# Substitutions in a minibinder against an HxlR family regulator

The target was an HxlR family transcriptional regulator from Bacteroidota.

Target sequence: MKLEDNLVLSDQCVEQILAIKDTMELITGKWKILIVVTLLLNGTMRFMELKKALNGIASKKLSKDLQDLEINKLINRKVVKSKPITVEYSITEHGRSLDNLIAELMDWGLNHRKKIIKS

Starting binder sequence: SGLSEIQLLFLIIGLKVLKRRFGLSSDVVERMKRALSAEGKRRRRDGEPFTIDDVVDVMAEVDPSLSEETLAKIKETLEDMLQLHNDNFGNFNN

All structures and effects were computed rather than measured, with each effect resting on how a structure prediction model scored the interface.

## Asn93Tyr

Asn93Tyr, in a loop at the binder's C-terminus, was predicted to be neutral. The asparagine had no consistent partner on the target, and the tyrosine only grazed target Lys30, probably too lightly to matter. The starting sequence remained the best design so far.

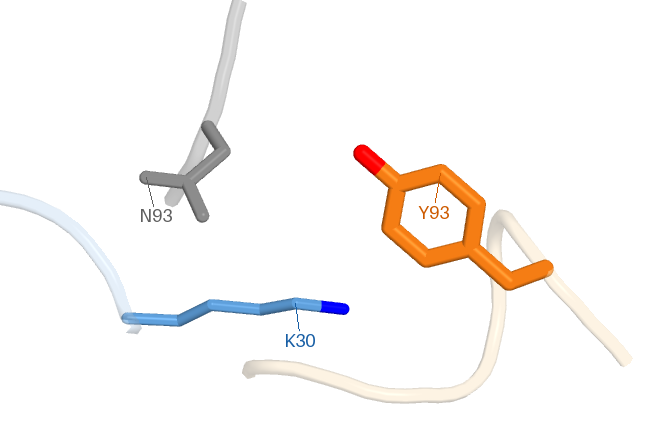
Asn93Tyr near target Lys30, with the old binder overlaid on the new pose, the old side chain in gray, the new one in orange and the target residue in blue. Only one of the repeated predictions is pictured each time, with dashes for its possible hydrogen bonds; the description keeps to bonds found in a majority of the models.

## Asp80Tyr

The predicted effect of Asp80Tyr, in binder helix 4, was negative. The aspartate had made only glancing contact with target Leu110 and Lys114. With tyrosine, the binder could not be placed reliably, so the contacts gave no explanation. The substitution was dropped.

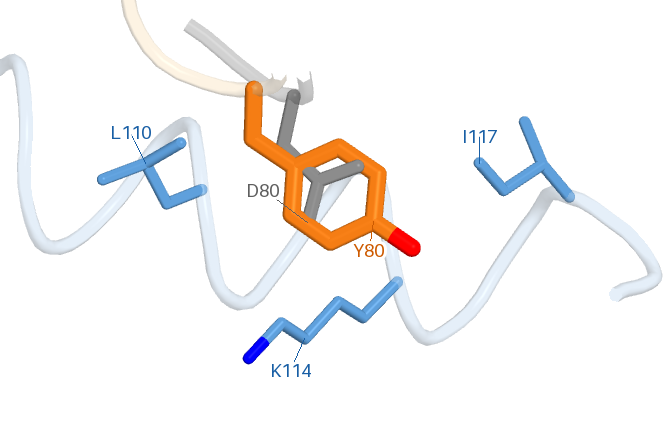
Asp80Tyr with target Leu110, Lys114 and Ile117.

## Glu5Leu and Lys16Phe

A design combining Glu5Leu and Lys16Phe in binder helix 1 was expected to be a weaker binder and was set aside. Glu5 had brushed target Lys52, Ala53 and Asn55. Lys16 had lain against target Ala103, with a salt bridge to Asp99 and a hydrogen bond to Asn100. Phenylalanine can form neither bond, a plausible cost, but the new pose was uncertain and neither substitution was tested alone.

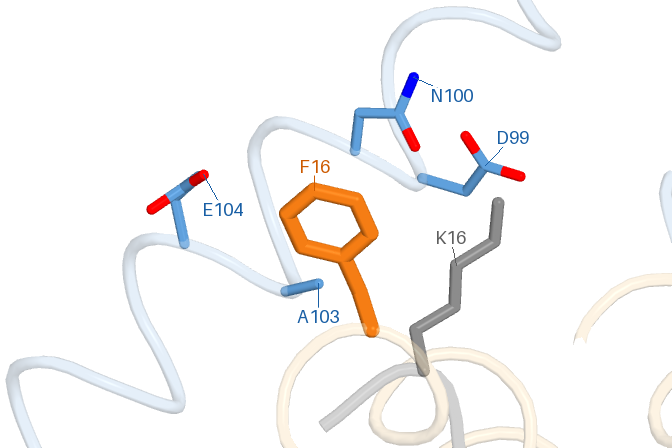
Lys16Phe with target Asp99, Asn100, Ala103 and Glu104.

## Phe10Tyr and Arg21Lys

Together, Phe10Tyr and Arg21Lys in helix 1 were predicted to diminish binding. Phe10 had rested on target Met106. Arg21 had formed a salt bridge with target Asp107, a hydrogen bond with Asn111 and a contact with Leu110. An added hydroxyl or a shorter basic side chain might have disturbed these interactions, but no dependable pose emerged to show it. Neither substitution was kept.

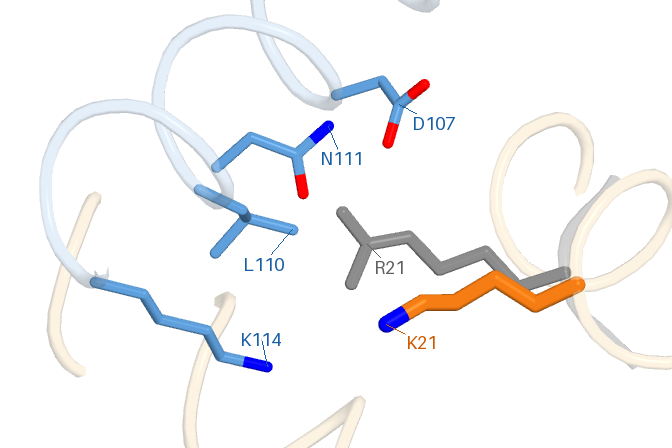
Arg21Lys with target Asp107, Leu110, Asn111 and Lys114.

## Ile6Gln

Ile6Gln, in helix 1, left predicted binding about the same and was not adopted. Isoleucine had packed against target Trp31 and Leu34, whereas the polar glutamine only skimmed Leu34, Ala53 and Leu54. Contacts changed elsewhere too, and gains between binder Ile13 and target Leu41 and between binder Phe89 and target Leu34 may have offset the losses.

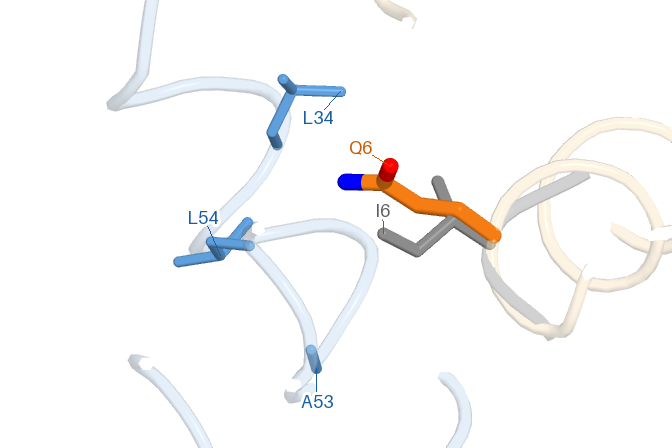
Ile6Gln with target Leu34, Ala53 and Leu54, the old binder overlaid on the new pose.

## Leu84Trp

In helix 4, Leu84Trp was predicted to be neutral. Tryptophan kept the leucine's contacts with target Met106, Gly109 and Leu110 and also reached Leu105. However, the binder shifted, gaining some contacts and losing others, including the packing of its Lys16 against target Asp99. The extra bulk apparently rearranged the interface without net benefit, and Leu84 stayed.

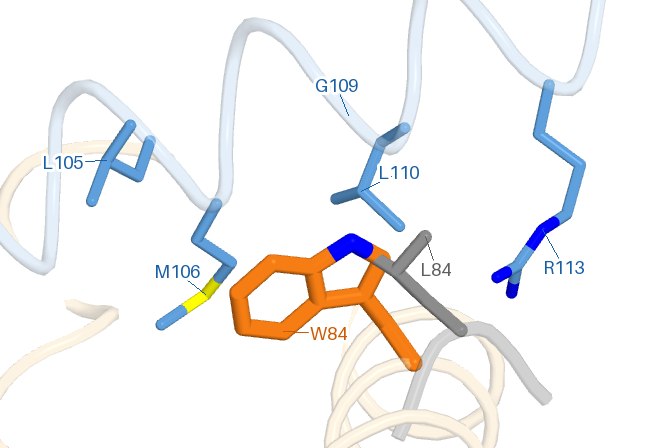
Leu84Trp with target Leu105, Met106, Gly109, Leu110 and Arg113.

## Phe10Trp

Phe10Trp, in helix 1, was predicted to boost binding greatly. Both rings lay against target Met106, so the direct contacts did not explain the size of the effect. Elsewhere, binder Glu5 gained a hydrogen bond to target Asn42, and binder Leu9 and Ile13 met target Thr38 and Leu41, respectively, although some other packing was lost. The larger ring may have seated the helix more favorably. This became the best design so far.

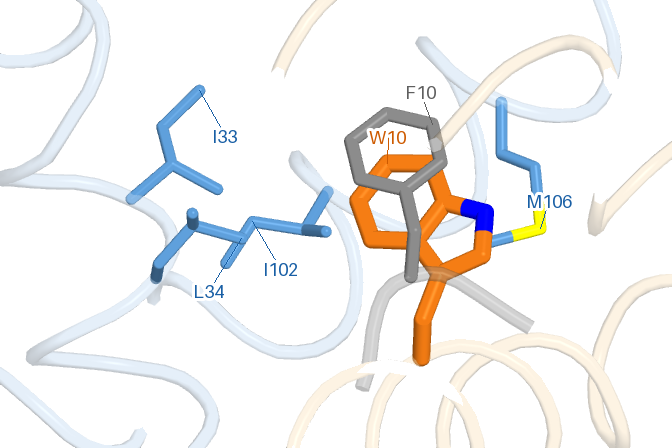
Phe10Trp with target Ile33, Leu34, Ile102 and Met106.

## Glu5Pro and Leu84Ile

Adding Glu5Pro and Leu84Ile gave a design that was far inferior by the score, and both were discarded. Proline lost the glutamate's hydrogen bond to target Asn42 and its contact with Ala53. In helix 4, Ile84 still touched target Leu110 and Arg113 but exchanged Met106 for Gly109. Proline lacks a backbone amide hydrogen, and β-branched isoleucine suits helices less well than leucine, so either could have contributed.

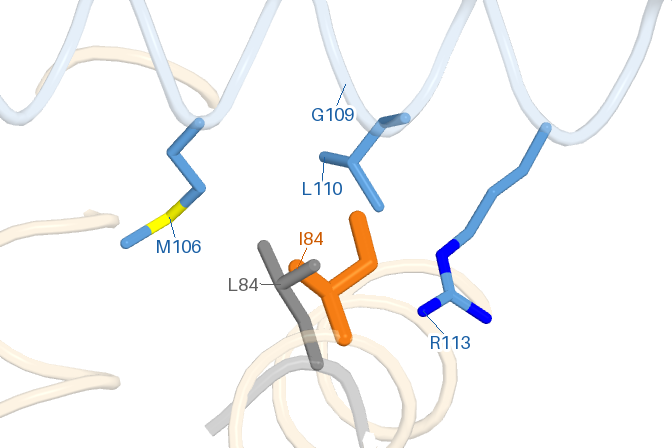
Leu84Ile with target Met106, Gly109, Leu110 and Arg113.

## Ile13Phe and Arg21Trp

The helix 1 pair Ile13Phe and Arg21Trp was predicted to be beneficial. Phe13 retained target Val37 and Ile102, gave up Leu41 and extended to Asp99 and Ala103. Trp21 replaced the arginine's salt bridge to target Asp107 with a hydrogen bond and spread across Leu110, Asn111 and Lys114. Broader aromatic surfaces may have outweighed the loss of polar bonds, although the credit could not be divided. Both joined Trp10 in the best design so far.

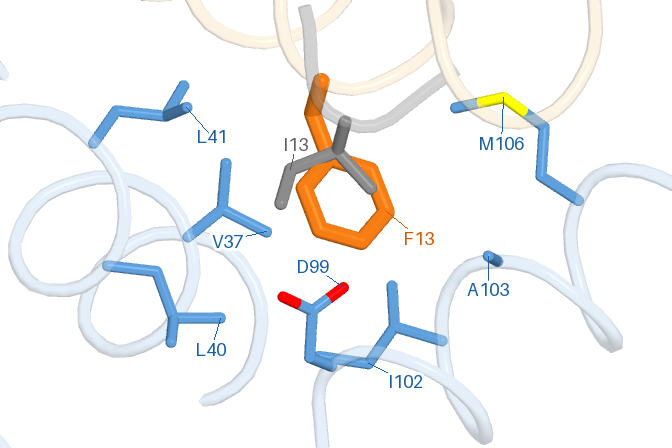
Ile13Phe with target Val37, Leu41, Asp99, Ile102 and Ala103.

## Trp10Phe

The reversion Trp10Phe had a negative predicted effect. In this background, tryptophan reached both Leu34 and Met106 of the target, while phenylalanine reached only Met106. This supported the inference that the larger ring filled this hydrophobic site better, and Trp10 was retained.

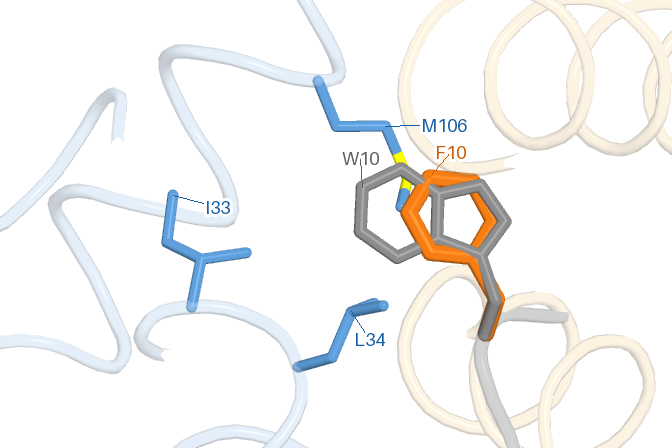
Trp10Phe with target Ile33, Leu34 and Met106.

## Arg20Lys

By the score, Arg20Lys in helix 1 was about level with the best design so far. Arginine had formed salt bridges with target Glu104 and Asp107, and lysine kept only the latter. A positive charge near Asp107 therefore seemed sufficient, but the substitution was not carried forward.

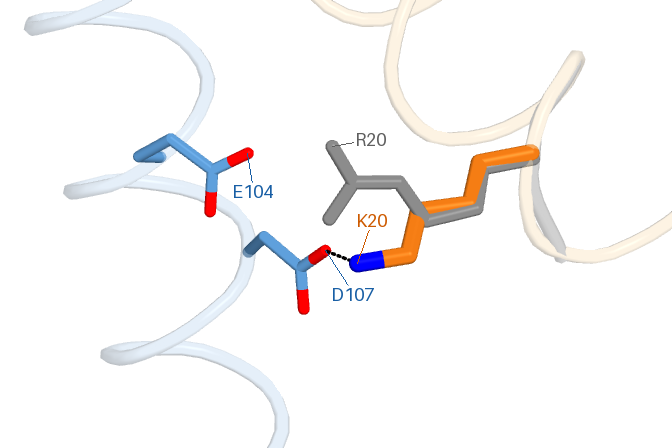
Arg20Lys with target Glu104 and Asp107.

## His85Phe

With His85Phe in helix 4, the design was expected to be a stronger binder. Histidine had scarcely reached target Leu34, whereas phenylalanine packed against it. A nonpolar ring was probably a better partner for leucine than the polar imidazole. The substitution was added to the best design so far.

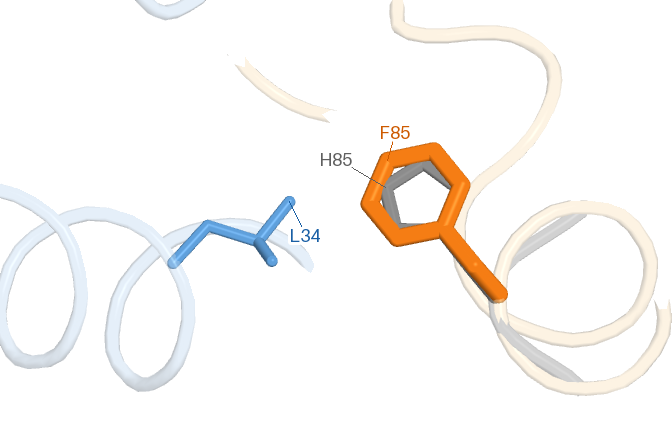
His85Phe with target Leu34.

## Trp21His

Trp21His, in helix 1, was predicted to be deleterious and was rejected. Histidine preserved the hydrogen bond to target Asp107 but lost the tryptophan's packing against Asp107, Leu110, Asn111 and Lys114. The comparison suggested that the broad indole surface mattered beyond its hydrogen bond.

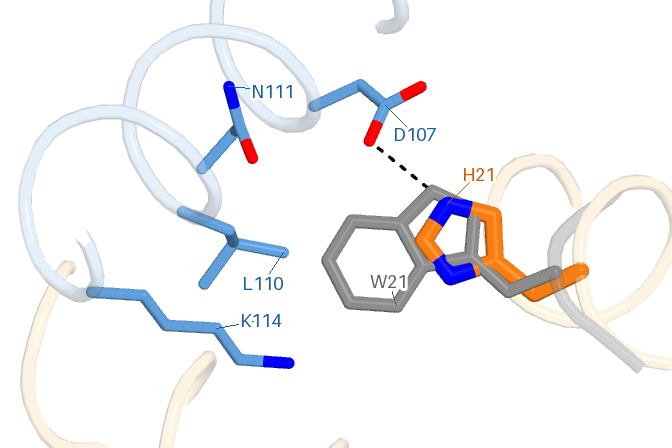
Trp21His with target Asp107, Leu110, Asn111 and Lys114.

## Val17His and Asn91Tyr

Val17His in helix 1, combined with Asn91Tyr in the terminal loop, was predicted to diminish binding sharply. Valine had touched target Met106 and Asp107, but histidine kept only Asp107. Binder Lys16 also lost its packing against target Asp99 and Ala103, as did binder Trp21 against target Leu110. Neither residue at position 91 engaged the target consistently, which made the larger, more polar His17 the likelier, though unproven, cause. Both were dropped.

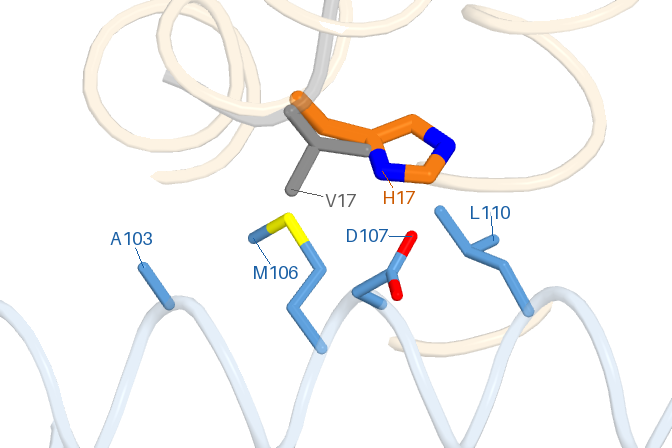
Val17His with target Ala103, Met106, Asp107 and Leu110.

## Leu9Lys

The design carrying Leu9Lys in helix 1 was inferior by the score, so Leu9 stayed. Lysine maintained the contacts with target Thr38 and Leu41 and added a hydrogen bond to Asn42, so the contacts alone did not account for the result. One possibility was the cost of partly removing a charged group from water.

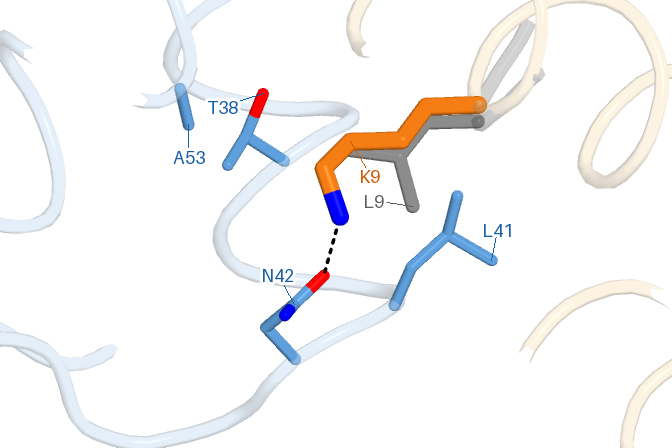
Leu9Lys with target Thr38, Leu41, Asn42 and Ala53.

## Asn94Gln

Asn94Gln, at the binder's C-terminus, had essentially no predicted effect and was not kept. Asparagine had just brushed target Gly56, and glutamine found no lasting contact, consistent with a position that contributed little.

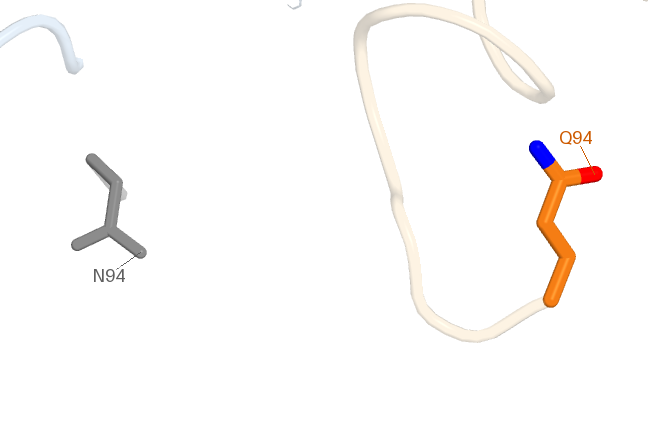
Asn94Gln with the old binder overlaid on the new pose and no target residue close enough to draw.

## Lys16Met and Phe89Tyr

Lys16Met in helix 1 and Phe89Tyr in helix 4 together were expected to give a weaker binder. Methionine lay against target Asp99, Asn100 and Ala103 but could not keep the salt bridge to Asp99. Tyr89, like phenylalanine, touched target Lys30 and Leu34, while binder Ile6 lost target Leu54. The missing charge was a plausible cause, although the tyrosine's hydroxyl could not be excluded. Neither was adopted.

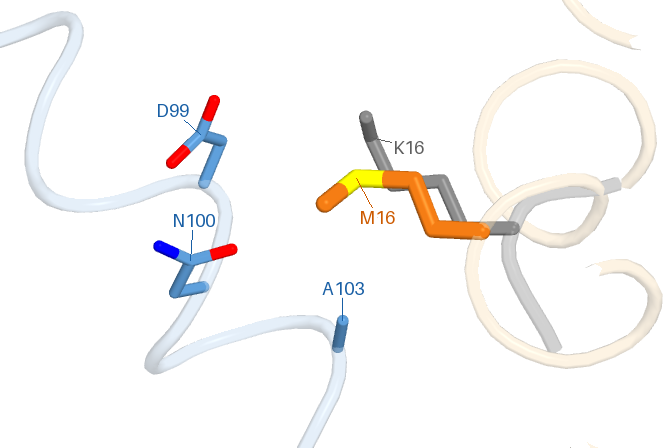
Lys16Met with target Asp99, Asn100 and Ala103.

## Phe10Trp, Ile13Phe, Arg21Trp and His85Phe together

The best design overall carried these four substitutions. Its interface was modelled with confidence, and it was expected to be a far stronger binder than the starting design.

Final binder sequence: SGLSEIQLLWLIFGLKVLKRWFGLSSDVVERMKRALSAEGKRRRRDGEPFTIDDVVDVMAEVDPSLSEETLAKIKETLEDMLQLFNDNFGNFNN

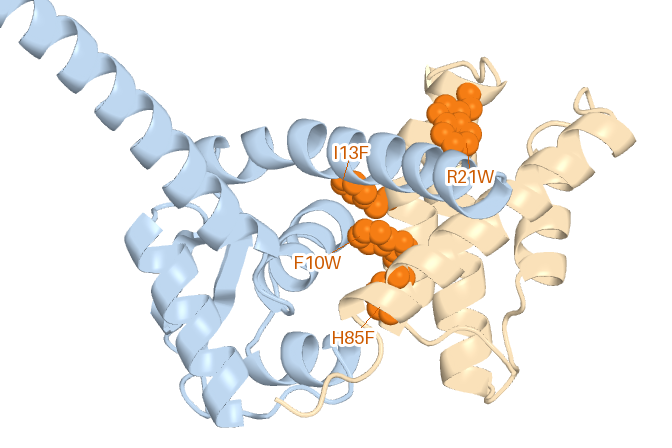
The final complex, with the target in pale blue, the binder in pale orange and the side chains from Phe10Trp, Ile13Phe, Arg21Trp and His85Phe as orange spheres.

## What the predictions favored

Binder helices 1 and 4 carried the interface, and the predictions favored aromatic side chains at selected sites along them. Single substitutions supported tryptophan at position 10 against target Met106, tryptophan at 21 across target Asp107, Leu110, Asn111 and Lys114, and phenylalanine at 85 against target Leu34. Phenylalanine at 13, beside target Val37 and Ile102, was favored only as part of a pair. Binder Ile6, Leu9, Ile12, Val17, Met81, Leu84, Phe89 and the loop residue Phe92 supplied further nonpolar packing, although extra bulk at 84 brought no predicted gain.

Complementary charges accompanied this packing. Binder Lys16 paired with target Asp99, binder Asp87 with target Arg113, and either arginine or lysine at position 20 with target Asp107.

The predictions disfavored smaller rings at binder positions 10 and 21, lysine at 9 and tyrosine at 80. Paired substitutions argued, less certainly, against removing the charge at 16, placing histidine at 17, or combining proline at 5 with isoleucine at 84. Substitutions at 93 and 94, which hardly met the target, made little predicted difference.